Student: A phenylalanine on the bacterial CRISPR-associated endonuclease Cas1 sits where the CDR1 and CDR3 loops of a nanobody meet, and I want to understand the site around it.

The target sequence is: MEKSIYIFSDGELRRKGNTLYFEGPAGRKYVPVENVRELLIFGEVTINKKLLDFCSQQEILLHFFNPDYALEN

The starting nanobody is: QVQLVESGGGSVQPGESLRLSCQASGRLSSFIVIAWYRQAPGKQRELVARIFSNGGTNYGDSAWGRFTISRDNTRNTVYLQMTSLNVEDTAVYYCNGVRPNSRNGGLGEEYWGRGTQVTVSS

Structure prediction before any mutation:
């Protein structure tokens, strides 16, 4: 296992070619996928089948968490 | 400038127990996730355990139900209780913290400690 990517804000995760990007309130951010084992998603994030198929092909695990896992105190 | 400092490493015999501590210089509650990773010589760094801000946990395969992660906010510390240690648990153990950063496009900002050595030998 190499790297875990954490997504805390609301937005959309999309495939573009052989990479991913996240569109959130602060704009678009590339998510480098080399050596990525998993994405941990805490915000309300929209995904489509094309993204799911890509993650399956690349063996990237997707974990979805309830918002209470990311509460700041 | 938040720092994570590991302690509690040392040399033990197979079958013994050891508790690692990770203390934050800032507020521990600013981290959504605190995790322990380990790296044995010649191997890649691997997840051992994770604790989330709501108290939820998950564990890497290497833990085999022998390790427990816990959080004590009053001591500003996350613990890794390791039991039934064997020689394959010999590694440098790293504390990792992740928190939101608005300047990182909604992605988490990671912090790493310097690591603490755990050695299990007869």
């Amino acid at each position: 296992m190499e790297k875990s990517i954490y997504i805390f804000s609301d937005g959309e995760l999309r495939r573009k070619g052989n990479t991913l990007y996240f569109e959130g309130p602060a704009g678009r951010k590339y998510v480098p996928v080399e050596n990525v084992r998993e994405l941990l998603i805490f915000g309300e994030v929209t995904i489509n089948k094309k993204l799911l198929d890509f993650c399956s092909q690349q063996e990237i695990l997707l974990h979805f968490f309830n918002p209470d896992y990311a509460l700041e105190n | 400038q938040v720092q994570l400092v590991e302690s509690g490493g040392g040399s033990v015999q197979p079958g013994e127990s050891l508790r690692l501590s990770c203390q934050a210089s800032g507020r521990l509650s600013s981290f959504i996730v605190i995790a322990w990773y380990r790296q044995a010589p010649g191997k890649q760094r691997e997840l051992v355990a994770r604790i989330f801000s709501n108290g939820g946990t998950n564990y890497g395969d290497s833990a085999w139900g022998r390790f427990t992660i816990s959080r004590d906010n009053t001591r500003n510390t996350v613990y890794l209780q390791m039991t039934s240690l064997n020689v394959e648990d010999t590694a440098v153990y790293y504390c990792n913290g992740v928190r939101p950063n608005s300047r990182n496009g909604g992605l988490g900002e990671e912090y790493w400690g310097r690591g603490t050595q755990v050695t299990v030998s007869s």

Tutor: That is target Phe8, numbering each chain sequentially rather than by an antibody scheme. However plausible, the structures and binding effects here are computed, not measured. Each candidate is compared with the reference, the best design so far.

Student: In CDR3, Asn104 hydrogen-bonds to target Lys29, and Leu107 rests against target Ile7 and Lys29. How does N104S+L107Y affect binding?

Tutor: Negatively, the predictions say. No reliable pose emerges, so neither substitution can be singled out.

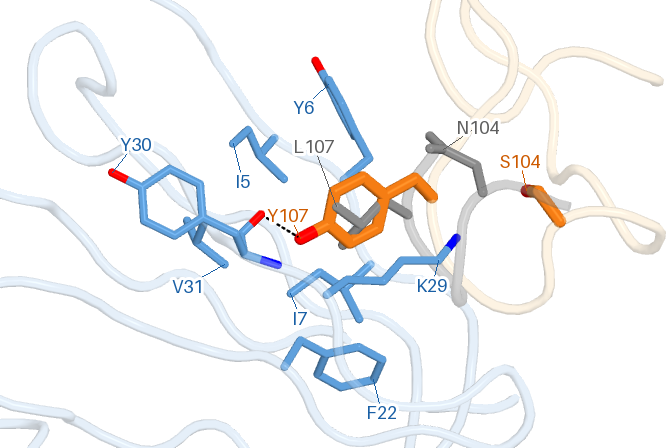
N104S+L107Y near target Ile7 and Lys29, with old side chains gray, new ones orange and target residues blue. Dashes in these pictures mark polar contacts in a single prediction; the discussion ignores those that don't recur across predictions.

Student: Nanobody Pro100 lies against target Phe8, and Gly106 shares a backbone hydrogen bond with it. Is P100R+G106P worth pursuing?

Tutor: Yes, it is predicted to bind better and becomes the reference. Arg100 keeps the Phe8 contact and bonds to the target backbone at Phe8 and Ala70. Pro106 retains its backbone bond and adds target Phe22 and Lys29, perhaps also stiffening the loop. Asn104 and Leu107 lose their earlier partners.

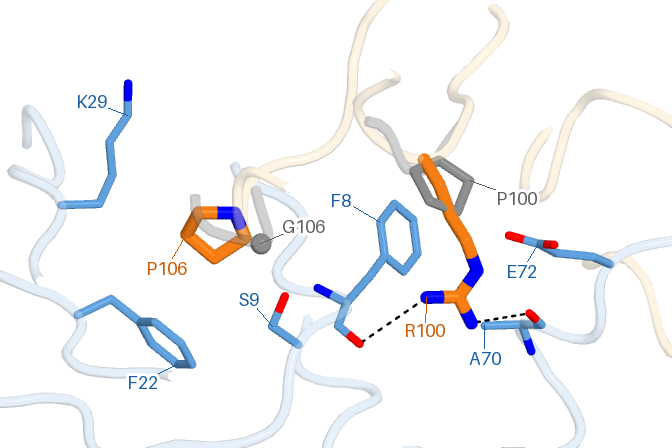
P100R+G106P beside target Phe8, Phe22, Lys29 and Ala70.

Student: Leu107 now touches target Ile5. Is binding preserved, improved or reduced by L107I?

Tutor: Improved in the model, so it carries forward. Ile107 reaches target Val31 as well as Ile5; its branching probably fits this hydrophobic patch better.

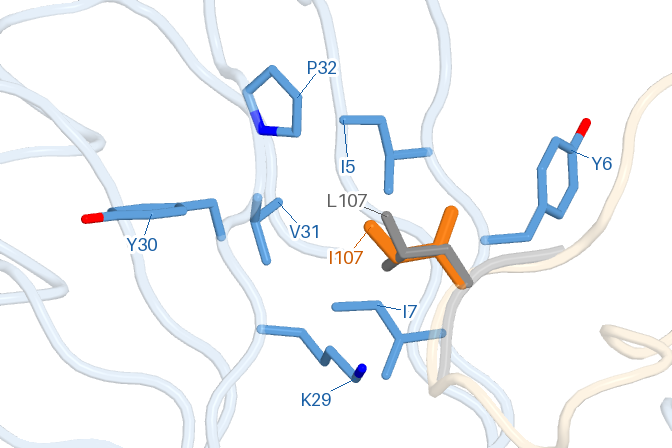
L107I beside target Ile5 and Val31.

Student: In CDR2, Phe52 contacts target Leu40, Phe42, Phe65 and Tyr69, while Ser53 hydrogen-bonds to the target backbone at Tyr69 and Leu71. Does F52Y+S53A tighten or loosen the modelled complex?

Tutor: It tightens it, giving a new reference. Tyr52 gives up Leu40 but keeps the aromatic partners. Ala53 bonds backbone to backbone with Tyr69 and nestles against target Ala70 and Leu71, while nanobody Asn54 gains bonds to Leu71 and Asn73. Arg100 loses its Ala70 bond. The loop may seat better, though either substitution could be responsible.

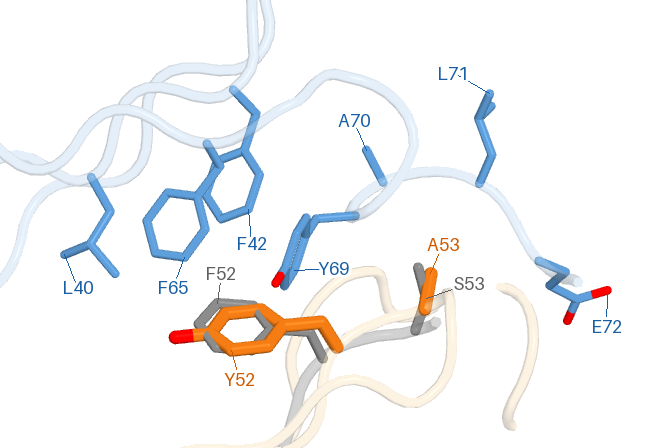
F52Y+S53A among target Phe42, Phe65, Tyr69 and Leu71.

Student: Would I107A compromise the hold, given that Ile107 covers target Ile5 and Val31?

Tutor: Yes, the predicted hold weakens. Alanine only grazes target Ile5, Tyr6 and Ile7, and is presumably too short to fill the patch.

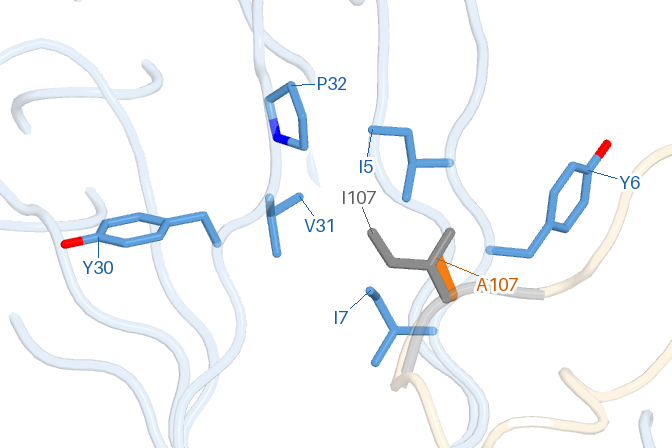
I107A near target Ile5, Ile7 and Val31.

Student: Ala53 meets target Tyr69, Ala70 and Leu71; Pro106 meets target Phe8, Phe22 and Lys29. What is the impact of A53P+P106A?

Tutor: Strongly negative in the prediction, with no dependable pose. Proline lacks a backbone NH, which might disrupt the pairing with Tyr69, but losing Pro106 could also contribute.

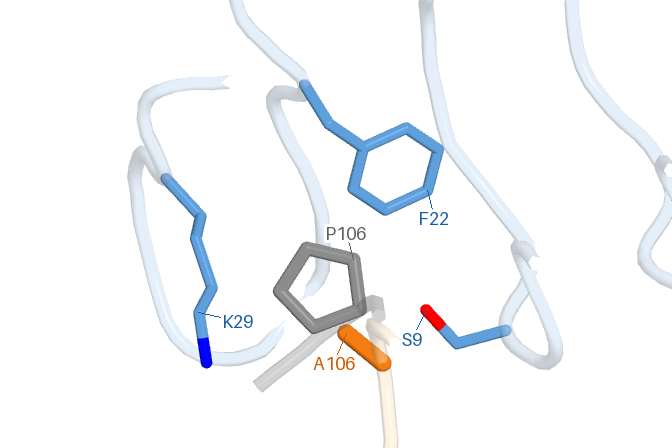
P106A near target Phe22 and Lys29.

Student: CDR2's Arg50 forms a salt bridge with target Glu38, hydrogen-bonds to Ser4 and Tyr6, and touches Leu40. Asn104 only brushes target Ser9 and Ala26. Is R50L+N104T worth pursuing?

Tutor: No, computed binding is far worse. The pose shifts, leaving Leu50 against target Phe65 and Thr104 hardly reaching Lys29. Leucine cannot replace arginine's polar bonds, the likeliest cause.

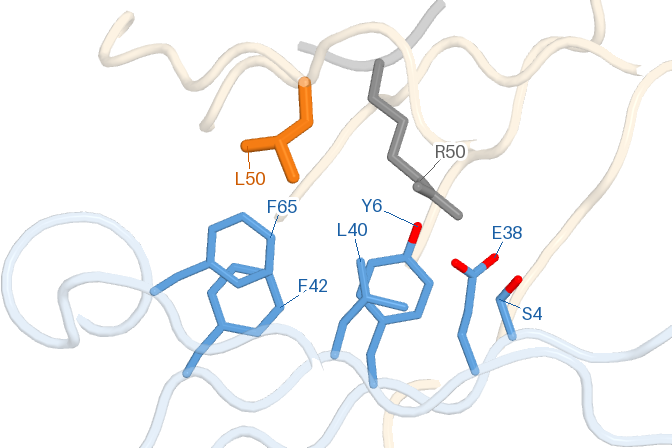
R50L near target Ser4, Tyr6, Glu38 and Phe65.

Student: With Pro106 against target Phe22 and Lys29, does P106F preserve, improve or reduce binding?

Tutor: It reduces predicted binding. Phe106 keeps proline's contacts and adds target Ile7 and Val31, but nanobody Ile107 loses Val31. The larger ring may displace its neighbor, and it lacks proline's rigidity.

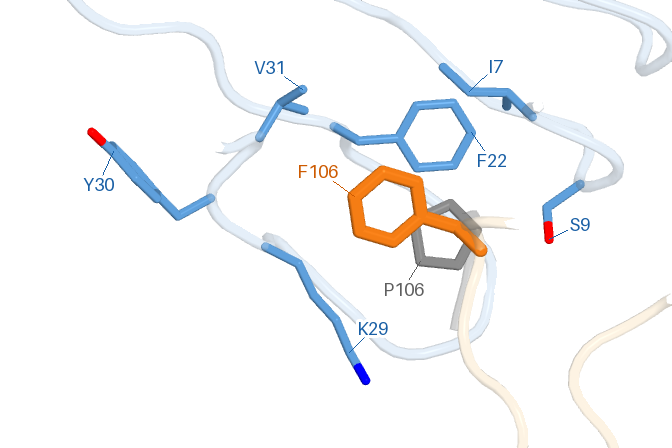
P106F among target Ile7, Phe22, Lys29 and Val31.

Student: Arg50 bonds to target Ser4, Tyr6 and Glu38, while Gly105 skims target Ser9. Does R50T+G105S tighten or loosen the complex?

Tutor: It loosens the modelled complex greatly. Thr50 finds no lasting partner, and Ser105 scarcely touches the target. This again suggests that arginine's reach and charge matter, though neither of its replacements comes alone.

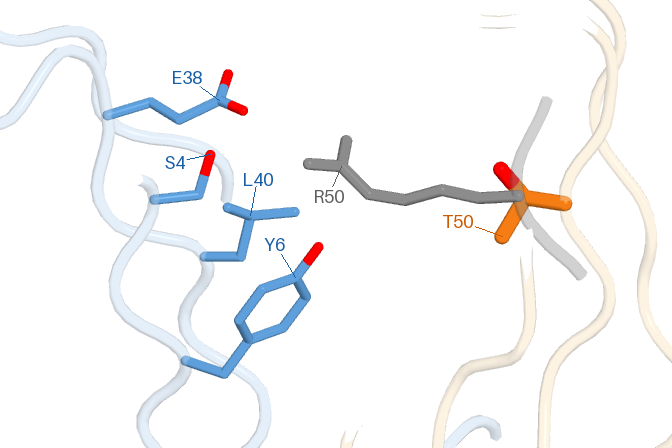
R50T near target Ser4, Tyr6 and Glu38.

Student: CDR1's Ile32 leans on target Phe8 and Ala70. Would I32V compromise the hold?

Tutor: Unlikely; the predicted hold is about the same, and the reference stays. Valine keeps both partners, so isoleucine's extra carbon seems dispensable.

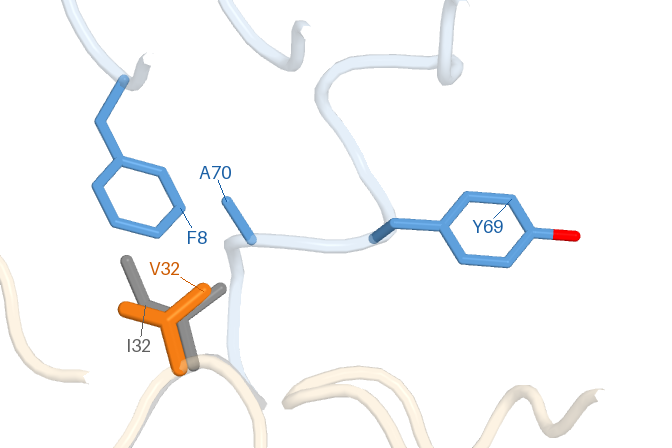
I32V beside target Phe8 and Ala70.

Student: CDR1's Ser29 just reaches target Glu72, and Pro106 sits on target Phe22 and Lys29. How would you describe the impact of S29T+P106N?

Tutor: Very negative, as computed. Thr29 settles against Glu72. Asn106 keeps the Phe8 bond and Phe22 contact, and adds hydrogen bonds to target Ser9 and Gly27. But nanobody Ile107 trades Ile5 and Val31 for Ile7 and Lys29, a rearrangement that may cost more than the new bonds repay.

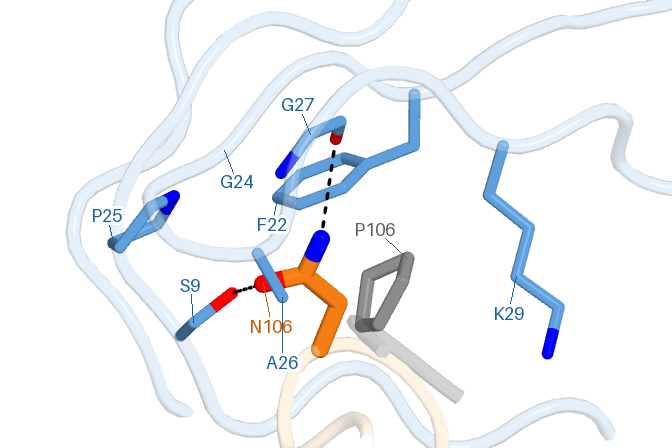
P106N near target Ser9, Phe22 and Gly27.

Student: Together, Pro106 and Ile107 cover target Phe22, Lys29, Ile5 and Val31. Is P106A+I107R worth pursuing?

Tutor: No, it is predicted to bind much worse. Ala106 keeps the Phe8 bond and Phe22 but loses Lys29, and Arg107 makes only glancing contacts. Lost packing at both positions is a plausible explanation.

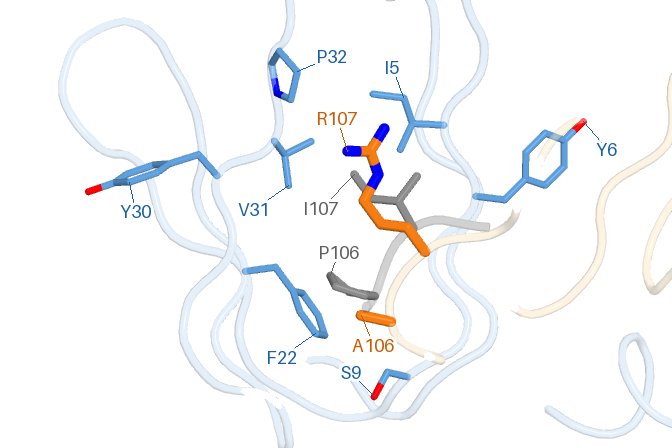
P106A+I107R near target Ile5, Phe22 and Val31.

Student: And is binding preserved, improved or reduced by I107E, at that same spot on target Ile5 and Val31?

Tutor: Reduced, in the model. Glu107 keeps Ile5 but loses Val31, and its charge probably suits this nonpolar surface poorly.

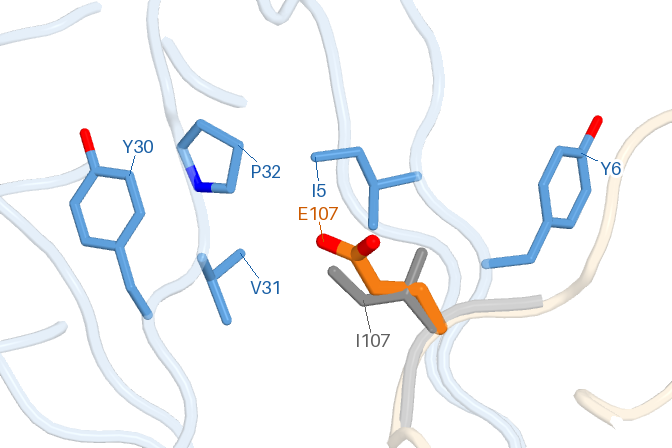
I107E beside target Ile5 and Val31.

Student: Tyr52 sits among target Phe42, Phe65 and Tyr69. Does Y52I tighten or loosen the complex?

Tutor: It loosens the computed complex. Isoleucine touches the same rings, but nanobody Ala53 loses its Tyr69 bond and Leu71 contact. An aromatic side chain may position the loop better.

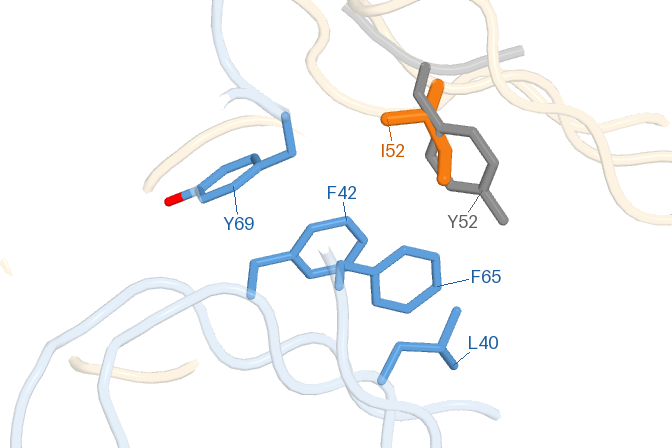
Y52I among target Phe42, Phe65 and Tyr69.

Student: Besides Tyr52 on those rings, Gly108 shares a backbone hydrogen bond with target Tyr6. Would Y52E+G108R compromise the hold?

Tutor: Yes, severely, by prediction, and no trustworthy pose results. Charge in the aromatic cluster or crowding near Tyr6 could each explain it.

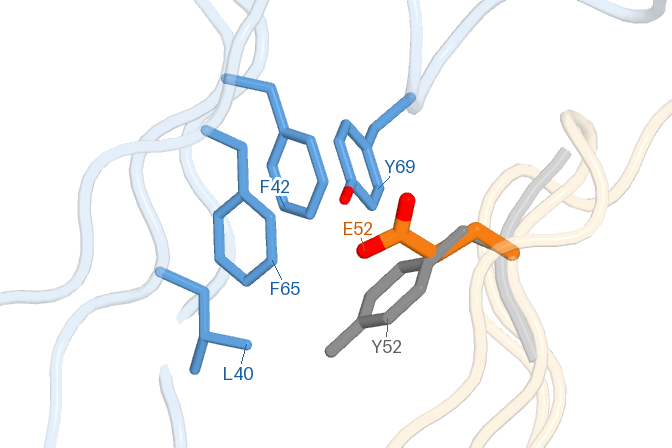
Y52E, laid onto the reference's pose, near target Phe42, Phe65 and Tyr69.

Student: Arg100 lies against target Phe8. What is the impact of R100S?

Tutor: The predicted effect is strongly negative. Serine hardly reaches the ring, whereas arginine's long side chain can cover it, possibly with a cation–π attraction.

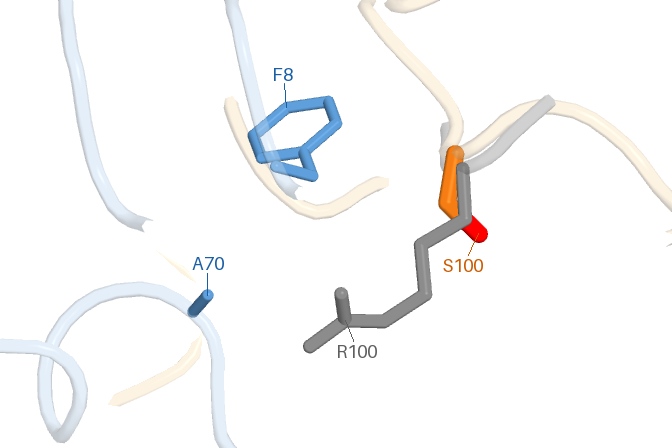
R100S near target Phe8 and Ala70.

Student: Tyr52 contacts target Phe42, Phe65 and Tyr69, and Asn104 grazes target Ser9 and Ala26. Is Y52F+N104L worth pursuing?

Tutor: No, modelled binding is worse. Phe52 keeps the same partners and Leu104 has no stable one, so the contacts leave the drop unexplained.

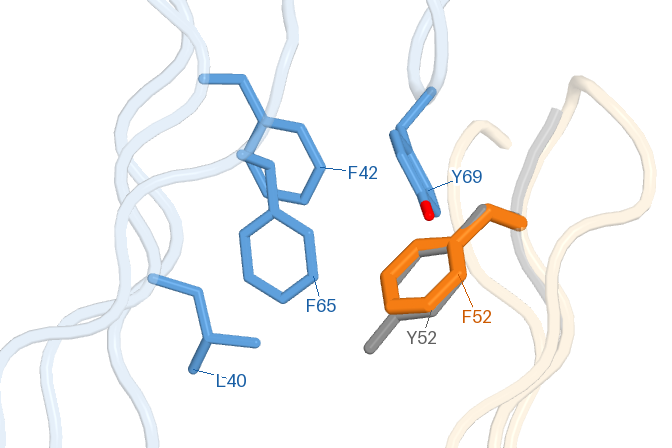
Y52F among target Phe42, Phe65 and Tyr69.

Student: Which design comes out best overall?

Tutor: The one carrying F52Y+S53A+P100R+G106P+L107I, which has a confidently modelled interface and is predicted to bind far better than the start.

Its sequence is: QVQLVESGGGSVQPGESLRLSCQASGRLSSFIVIAWYRQAPGKQRELVARIYANGGTNYGDSAWGRFTISRDNTRNTVYLQMTSLNVEDTAVYYCNGVRRNSRNGPIGEEYWGRGTQVTVSS

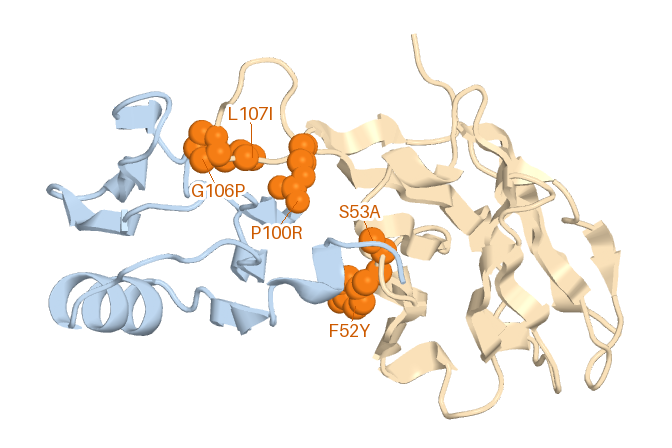
The final complex, with the target pale blue, the nanobody pale orange and side chains that differ from the start as orange spheres.

Student: So what does this target want from a binder?

Tutor: In CDR2, the predictions favor Arg50 reaching target Ser4, Tyr6 and Glu38, an aromatic at 52 against Phe42, Phe65 and Tyr69, and a small residue at 53 pairing with Tyr69's backbone. Tyrosine and alanine do best there as a pair. In CDR3, they favor arginine at 100 over target Phe8, proline at 106 against Phe22 and Lys29, and isoleucine at 107 on Ile5 and Val31, with Pro106 and Gly108 bonding to the target backbone. CDR1's position 32 accepts isoleucine or valine.

They disfavor serine at 100, phenylalanine at 106, isoleucine at 52, and tiny or charged side chains at 107. Replacing Arg50 or Gly108, or putting proline at 53, also looks risky, though that evidence comes from paired substitutions. Be wary of extra contacts that pull a neighboring residue off its partners.